Designing a nanobody against a predicted transcriptional regulator from Eubacteriales

The target is a predicted transcriptional regulator from Eubacteriales, possibly a single domain of it, and the binder is a 119-residue nanobody. All structures here are computed, and their consequences for binding are estimates that no experiment has tested.

Target sequence: MAISYKKLWKMLIDKDLSKTELTRIAGLSTNAMAKLGRNEDVRVTTLEKLCTTLDCKLDDIVEFIPDQQQSERGD

Starting nanobody: EVQLVESGGGLVQPGGSLRLSCAASGRTSFLGRVGWFRQAPGQEREFVALISSFSDRTDYSDSAKGRFTISRDNAKNTVYLQMNSLKPEDTGVYFCAATLLGPPEYAYWGQGTQVTVSS

Co-folded model of the target and the binder:
């Protein structure tokens, strides 16, 4: 089971909002943002800050990808 | 700088429908929520509906639920309020308002559009 933040990046692209602006507005550390960019685990509080700032649900920004599906999409 | 311009108000009979539009211009990427408020003569401004700029989240006042629908068209930077089954108590000036990302306060307000529901 892997984590994807692809939905989050689509939101930013659609609304023309940069990662740098989001980091500042949501009060994230640069380390937390870097982990999000690498599809790594982050603290639940990081996800809470994102959802509060963007006025969205966790489902809007996080997706869990089954290992088999991940293999098909990894390239 | 963001400017909000409402349109679509008018005079309509009870039971009728109107669609309000709120066109946003300027630096709209930083808007968090867009909402509609209304004010009848002699009363305080009251919340009607909101939609999130980054998700499909909506919320409605008790008086709007089931009759009004808020939606948005991101390509046009426009938010709509479809008002059905209009009643005389829906009469008032309808304001579009928007928050910035982060703070919950509505930072931008339009000038308003008049809606009159009268037989």
């Amino acid at each position: 089971m892997a984590i994807s933040y692809k939905k989050l990046w689509k939101m930013l692209i659609d609304k023309d909002l940069s990662k740098t602006e989001l980091t500042r507005i949501a009060g994230l550390s640069t380390n937390a943002m870097a982990k999000l960019g690498r599809n790594e685990d982050v603290r639940v509080t990081t996800l809470e800050k994102l959802c509060t700032t963007l006025d969205c649900k966790l489902d809007d920004i996080v997706e869990f990808i089954p290992d088999q599906q991940q293999s098909e999409r990894g390239d | 700088e963001v400017q909000l311009v409402e349109s679509g108000g008018g005079l309509v009979q009870p039971g009728g429908s109107l669609r309000l539009s709120c066109a946003a211009s300027g630096r709209t990427s930083f808007l968090g929520r867009v909402g509609w408020f209304r004010q009848a003569p002699g009363q305080e401004r009251e919340f009607v509906a909101l939609i999130s700029s980054f998700s499909d989240r909506t919320d409605y006042s008790d008086s709007a639920k089931g009759r009004f629908t808020i939606s948005r068209d991101n390509a046009k930077n426009t938010v709509y309020l479809q008002m059905n089954s209009l009643k005389p108590e829906d009469t008032g000036v309808y304001f579009c308002a928007a928050t910035l990302l982060g703070p919950p306060e509505y930072a931008y307000w339009g000038q308003g559009t008049q809606v009159t529901v009268s037989s």

Residues are numbered sequentially along each chain, without an antibody numbering scheme. The starting design sits across the target's helices and loops, touching it with all its binding loops, CDR1, CDR2 and CDR3. The binder's Phe30, Phe54 and Leu101 cover a largely nonpolar surface that includes target Met11, Leu17, Ile25 and Leu54. Nearby, the binder's Arg33, Ser52, Ser55 and Arg57 gather around target Asp55, in a loop. From the framework, Asn74 hydrogen-bonds to target Lys15, and Arg72 lies close to that lysine's like charge. Each mutant is made from, and compared with, the best design so far, called the working design.

1. The mutant changing leucine 101 to arginine, modelled with the target, appears to be a much weaker binder. Leu101, in CDR3, packs against target Leu17, Ile25, Thr53 and Leu54, whereas the mutant finds no reliable binding position. A charged group is probably costly to bury on this mostly nonpolar surface. Leucine stays.

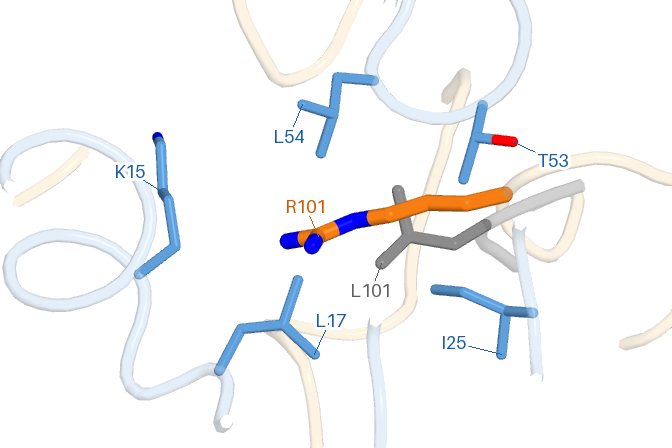
Leucine 101 (gray) to arginine (orange), with target Lys15, Leu17, Ile25, Thr53 and Leu54 in blue. Throughout, dashed lines are the polar contacts of just the one model drawn; the text goes by what most predictions agree on, which may be fewer bonds.

2. Changing serine 55 to glycine, in CDR2, is predicted to disfavor binding strongly. The serine hydrogen-bonds to the backbone of target Asp55 and rests against target Cys56. Without it, the complex cannot be placed with confidence. Glycine removes the hydroxyl and may also loosen the loop, so serine is kept.

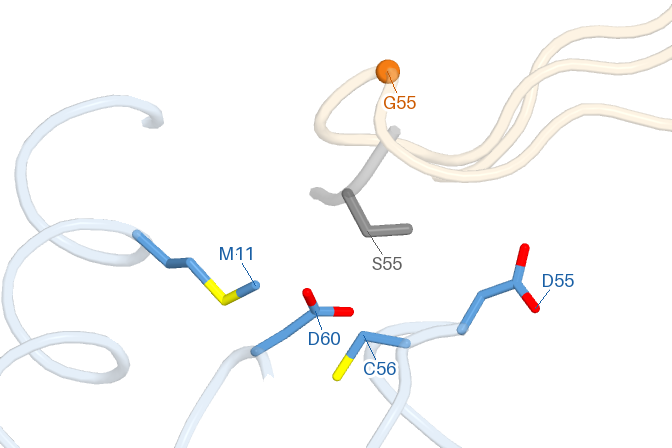
Serine 55 to glycine, laid onto the earlier design's pose, near target Met11, Asp55, Cys56 and Asp60.

3. Should serine 52 be changed to arginine, the target is expected to be held more tightly. This CDR2 serine hydrogen-bonds to target Asp55 and to the backbone of target Leu54 and Asp55. Arginine trades those bonds for a salt bridge to the aspartate, while still packing against it. The binder's Arg57 meanwhile leaves target Asp55, lying against target Lys57 and pairing with target Asp60 instead. The gain plausibly comes from engaging more of the target's acidic surface. This mutant becomes the working design.

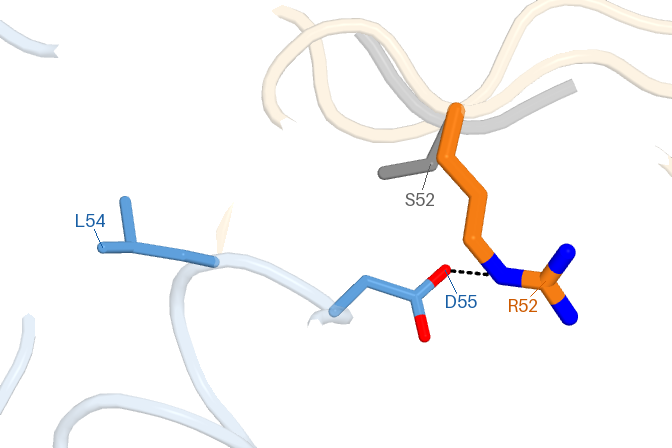
Serine 52 to arginine, beside target Leu54 and Asp55.

4. With phenylalanine 54 changed to glutamate, the modelled nanobody is seemingly a far weaker binder. The CDR2 ring lies against target Met11, Lys15, Leu17 and Leu54, but the mutant has no dependable pose. Although target Lys15 might seem a partner for an acid, this site appears to need nonpolar bulk. The change is dropped.

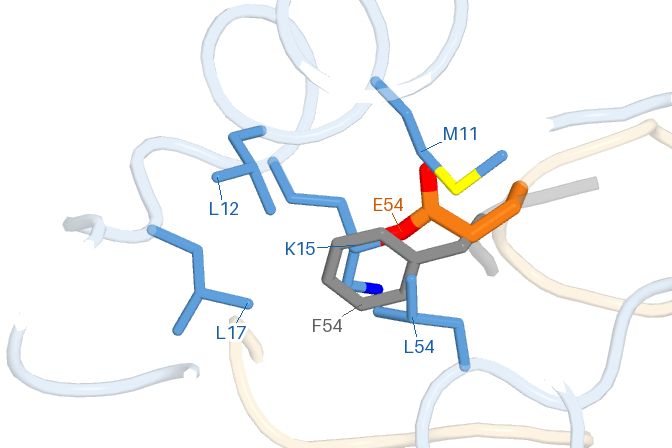
Phenylalanine 54 to glutamate, among target Met11, Leu12, Lys15, Leu17 and Leu54.

5. Changing serine 29 to aspartate, in CDR1, is predicted to work against binding. Serine hydrogen-bonds to the backbone of target Lys15 and Asp16. Aspartate only grazes that stretch, and the binder's Leu101 also loses touch with target Leu54. A carboxylate cannot donate hydrogen bonds as a hydroxyl does, and target Asp16 may repel it. Serine remains.

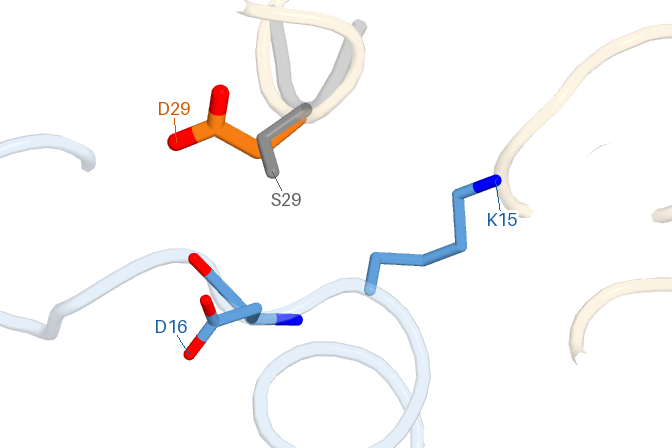
Serine 29 to aspartate, next to target Lys15 and Asp16.

6. If arginine 57 is changed to glutamine, the expected hold on the target weakens. Glutamine still lies against target Lys57 from its place in CDR2, but the salt bridge to target Asp60 is gone. This suggests that the arginine contributes through its charge as well as its packing, and it is retained.

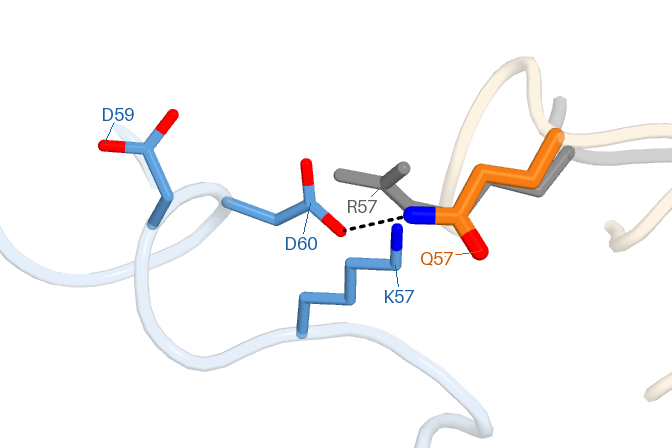
Arginine 57 to glutamine, near target Lys57, Asp59 and Asp60.

7. The mutant changing phenylalanine 54 to valine is modelled as a weaker binder. Valine touches target Met11 and Lys15 but falls short of target Leu17 and Leu54. Elsewhere, the binder's Ser29 loses its hydrogen bonds and Leu101 leaves target Ile25, while Gly102 gains a backbone hydrogen bond with target Thr53. A small nonpolar side chain seems to underfill the site and let the binder shift. The working design keeps its ring.

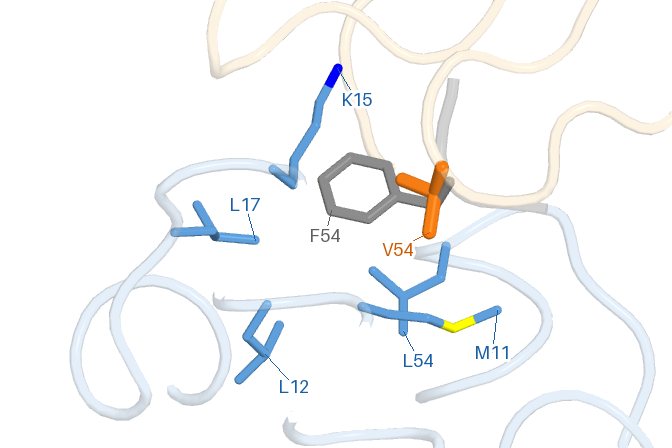
Phenylalanine 54 to valine, with target Met11, Leu12, Lys15, Leu17 and Leu54.

8. Changing arginine 33 to tyrosine, in CDR1, is predicted to disfavor binding severely. Arg33 packs against target Asp55 and forms a salt bridge with it, while the mutant yields no trustworthy arrangement of the complex. A neutral, rigid ring presumably cannot replace that charge pair, even with Arg52 available nearby. Arginine stays.

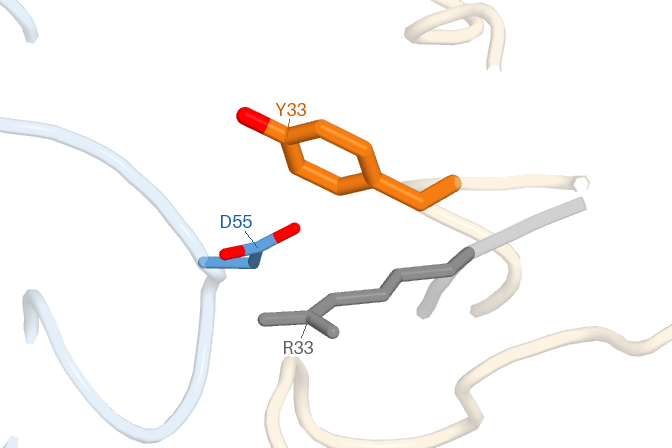
Arginine 33 to tyrosine, facing target Asp55.

9. Should arginine 57 be changed to aspartate, the target is expected to be held more weakly. The short acid scarcely reaches target Lys57, and the salt bridge to target Asp60 disappears. Together with the glutamine mutant, this suggests that the target's acids matter more here than its lysine. The change is set aside.

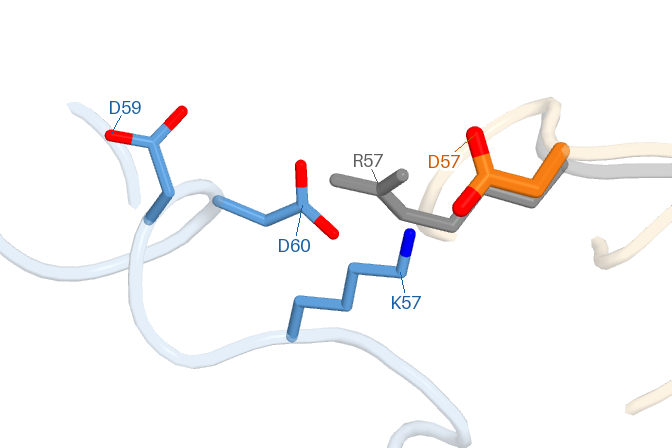
Arginine 57 to aspartate, near target Lys57, Asp59 and Asp60.

10. With leucine 101 changed to tryptophan, the nanobody looks a much weaker binder in the model. In the working design, leucine fits against target Ile25, Thr53 and Leu54; with tryptophan, no convincing pose emerges. Nonpolar character alone seems insufficient, perhaps because the double ring is too large for the space. Leucine is kept.

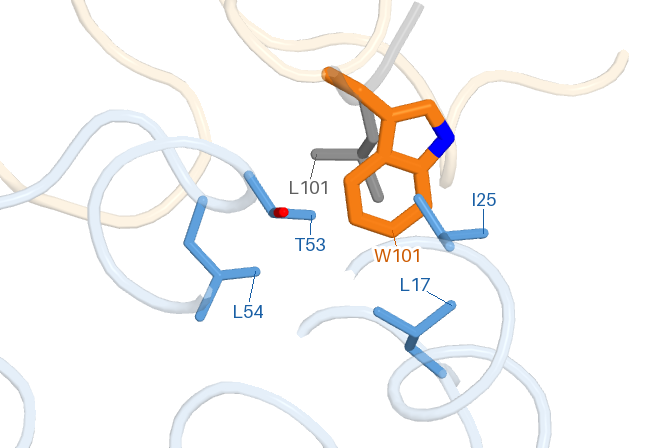
Leucine 101 to tryptophan, beside target Leu17, Ile25, Thr53 and Leu54.

11. Changing phenylalanine 54 to tyrosine is predicted to favor binding. Tyrosine packs against target Met11, Lys15, Leu17 and Leu54, just as phenylalanine does. It preserves the aromatic ring and adds a hydroxyl, but no new hydrogen bond appears, so the contacts leave the gain unexplained. Tyr54 joins Arg52 in the working design.

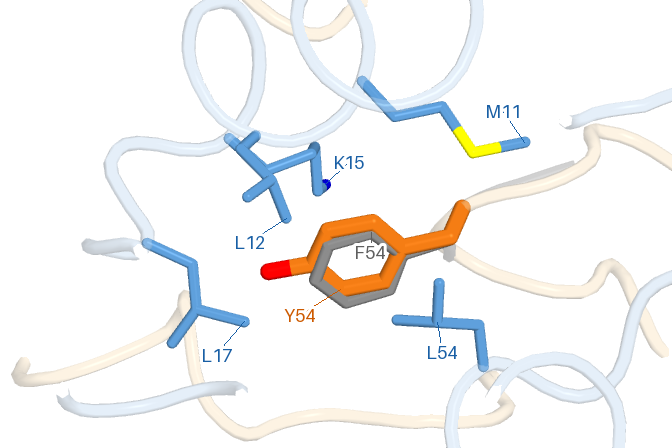
Phenylalanine 54 to tyrosine, among target Met11, Leu12, Lys15, Leu17 and Leu54.

12. If tyrosine 54 is changed to aspartate, the expected hold on the target is far weaker. The ring that covers target Met11, Lys15, Leu17 and Leu54 is removed, and the binder no longer settles into a clear position. As with glutamate, the likely cause is a charge placed where nonpolar packing is needed. Tyrosine remains.

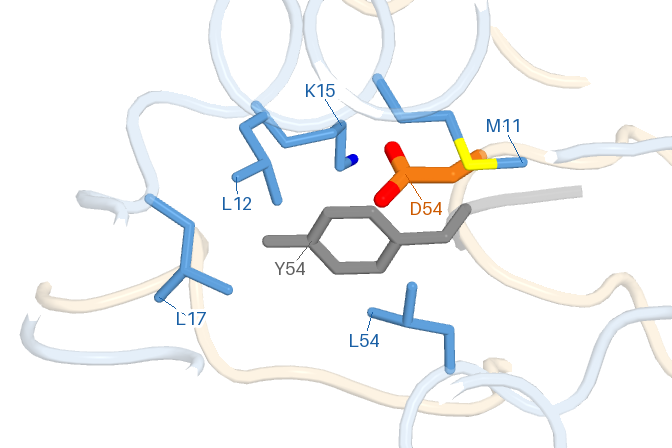
Tyrosine 54 to aspartate, laid onto the earlier design's pose, with target Met11, Leu12, Lys15, Leu17 and Leu54.

13. The mutant changing proline 104 to arginine, modelled with the target, is seemingly a stronger binder. This CDR3 proline makes no lasting contact. Arginine reaches across to hydrogen-bond with the backbone of target Thr52, and it both packs against and forms a salt bridge with target Asp55. The binder's Arg33 gives up its packing on that aspartate but keeps its salt bridge. The new polar contacts probably account for the gain, and Arg104 is carried forward.

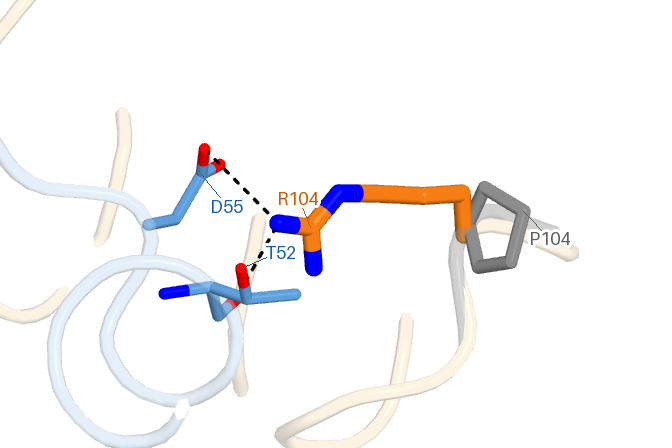
Proline 104 to arginine, with target Thr52 and Asp55.

14. Changing leucine 100 to proline has an essentially neutral predicted influence on binding. Although this CDR3 position adjoins Leu101, neither side chain there touches the target consistently. The loop apparently tolerates proline's backbone restriction but gains nothing from it, so the working design keeps leucine.

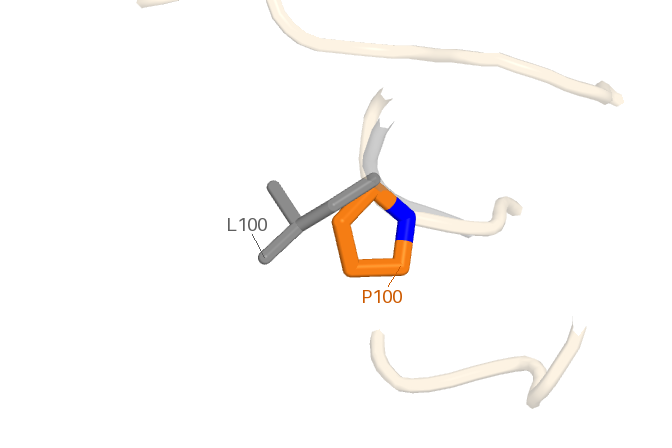
Leucine 100 to proline, with no target residue close enough to be drawn.

15. Should proline 103 be changed to serine, the target is expected to be held about equally tightly. Neither residue makes a persistent contact from this part of CDR3, and the added hydroxyl finds no partner on the target. Removing a proline thus seems to bring no benefit in itself here. Pro103 stays.

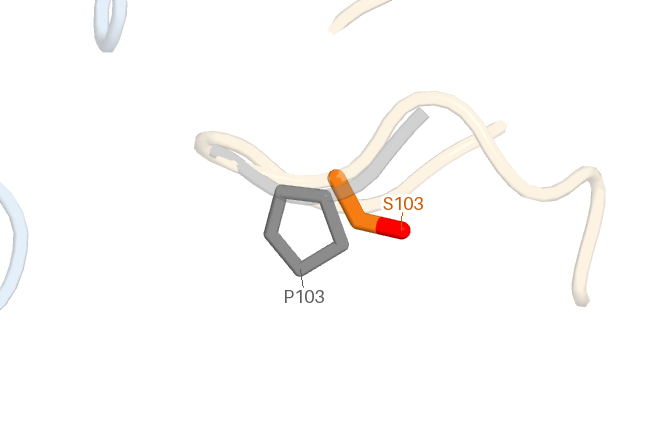
Proline 103 to serine, with no target residue near enough to be shown.

16. The mutant changing tyrosine 54 to phenylalanine, a reversion, is modelled as a weaker binder. Both rings again meet target Met11, Lys15, Leu17 and Leu54. The preference for tyrosine therefore holds with Arg104 present, though the contacts still do not reveal why. Tyrosine is retained.

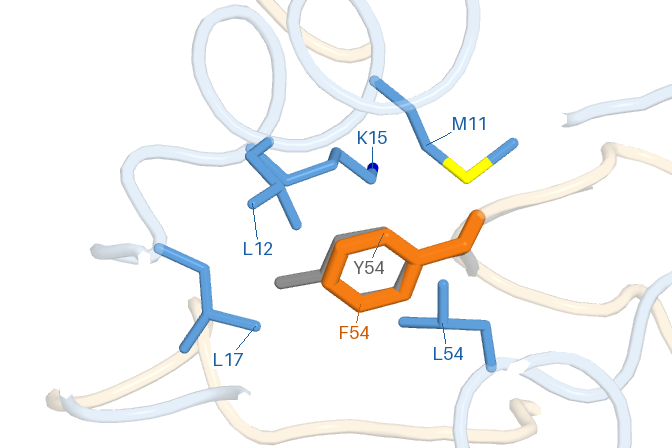
Tyrosine 54 to phenylalanine, among target Met11, Leu12, Lys15, Leu17 and Leu54.

17. Changing leucine 101 to asparagine is predicted to disfavor binding heavily. Leucine's fit against target Ile25, Thr53 and Leu54 gives way to a complex with no reliable pose. Asparagine has a similar branched shape, but its polar amide is probably a poor match for this surface. The change is dropped.

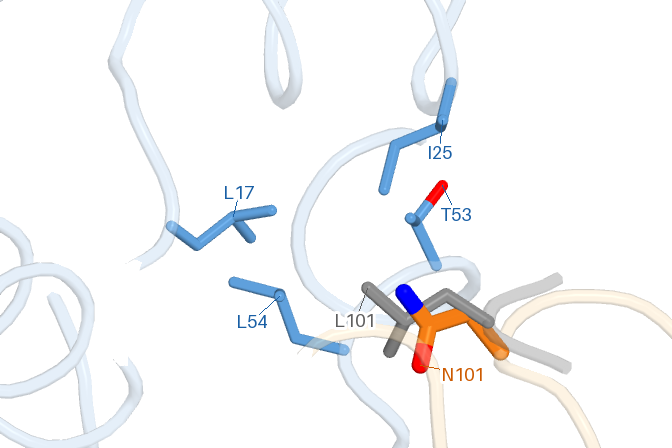
Leucine 101 to asparagine, beside target Leu17, Ile25, Thr53 and Leu54.

18. If serine 55 is changed to glycine in the present working design, the expected hold on the target is much weaker. This time a pose is obtained, in which glycine makes neither serine's hydrogen bond to the backbone of target Asp55 nor its contact with target Cys56. The binder's Tyr54 leaves target Leu17, and Arg57 loses a salt bridge it has by now formed with target Asp59. The binder's Leu31 gains a backbone hydrogen bond to target Lys15, Arg33 packs on target Asp55 again, and Arg72 moves away from the like charge of target Lys15, but these do not compensate. Serine appears to position the surrounding loop, and it stays.

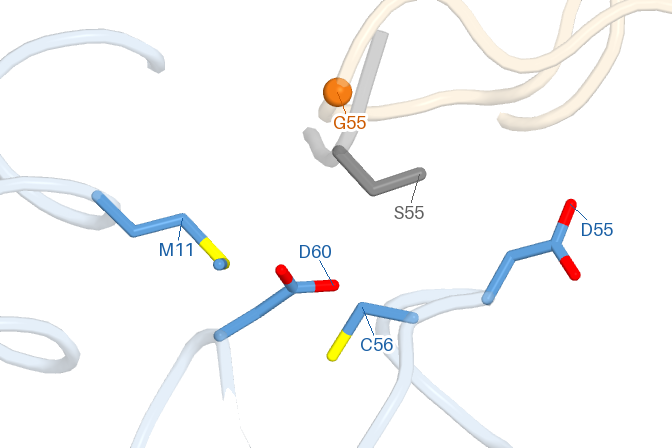
Serine 55 to glycine, near target Met11, Asp55, Cys56 and Asp60.

19. With leucine 101 changed to phenylalanine, the modelled nanobody is seemingly a far weaker binder. The ring keeps leucine's contacts with target Ile25, Thr53 and Leu54 and adds target Leu17, while the binder's Arg33 regains its packing on target Asp55. However, the binder's Ser55 loses its hydrogen bond to that aspartate's backbone. The larger side chain may displace the binder slightly, although the contacts only partly explain so large a loss. Leucine is kept.

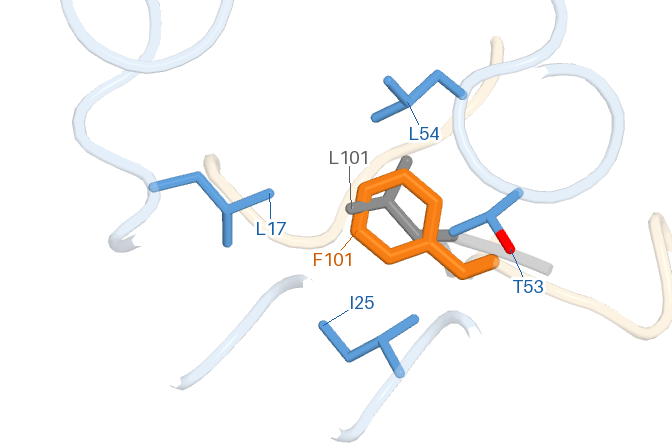
Leucine 101 to phenylalanine, against target Leu17, Ile25, Thr53 and Leu54.

The best design overall is mutant 13, which combines serine 52 to arginine, phenylalanine 54 to tyrosine and proline 104 to arginine. It is predicted to bind far better than the starting design, and its interface is modelled with confidence.

Final nanobody: EVQLVESGGGLVQPGGSLRLSCAASGRTSFLGRVGWFRQAPGQEREFVALIRSYSDRTDYSDSAKGRFTISRDNAKNTVYLQMNSLKPEDTGVYFCAATLLGPREYAYWGQGTQVTVSS

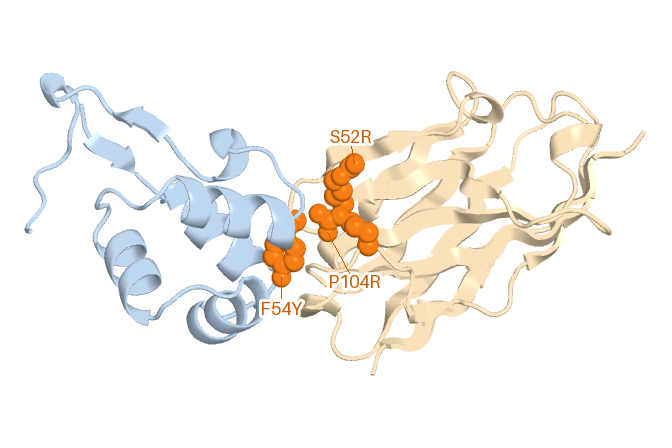
The whole final complex, with the target in pale blue, the binder in pale orange and the side chains changed from the start as orange spheres.

On the target's nonpolar surface, the predictions favor side chains matched in shape as well as chemistry. Binder position 54 wants an aromatic ring against target Met11, Lys15, Leu17 and Leu54, with tyrosine preferred to phenylalanine; valine fares worse and acids far worse. Position 101 wants leucine against target Ile25, Thr53 and Leu54, and the charged, polar and aromatic replacements tried are all to be avoided. The binder's Phe30 also covers target Leu17, Glu21 and Ile25, although no mutant tests it.

On the acidic surface, the predictions favor arginine: at binder positions 33, 52 and 104 around target Asp55, and at position 57 toward target Asp59 and Asp60. They also favor keeping the small hydroxyl side chains of the binder's Ser29 and Ser55, which hydrogen-bond to the target's backbone, and avoiding aspartate at the first and glycine at the second. Positions 100 and 103 make no steady contact and appear indifferent to the changes tried.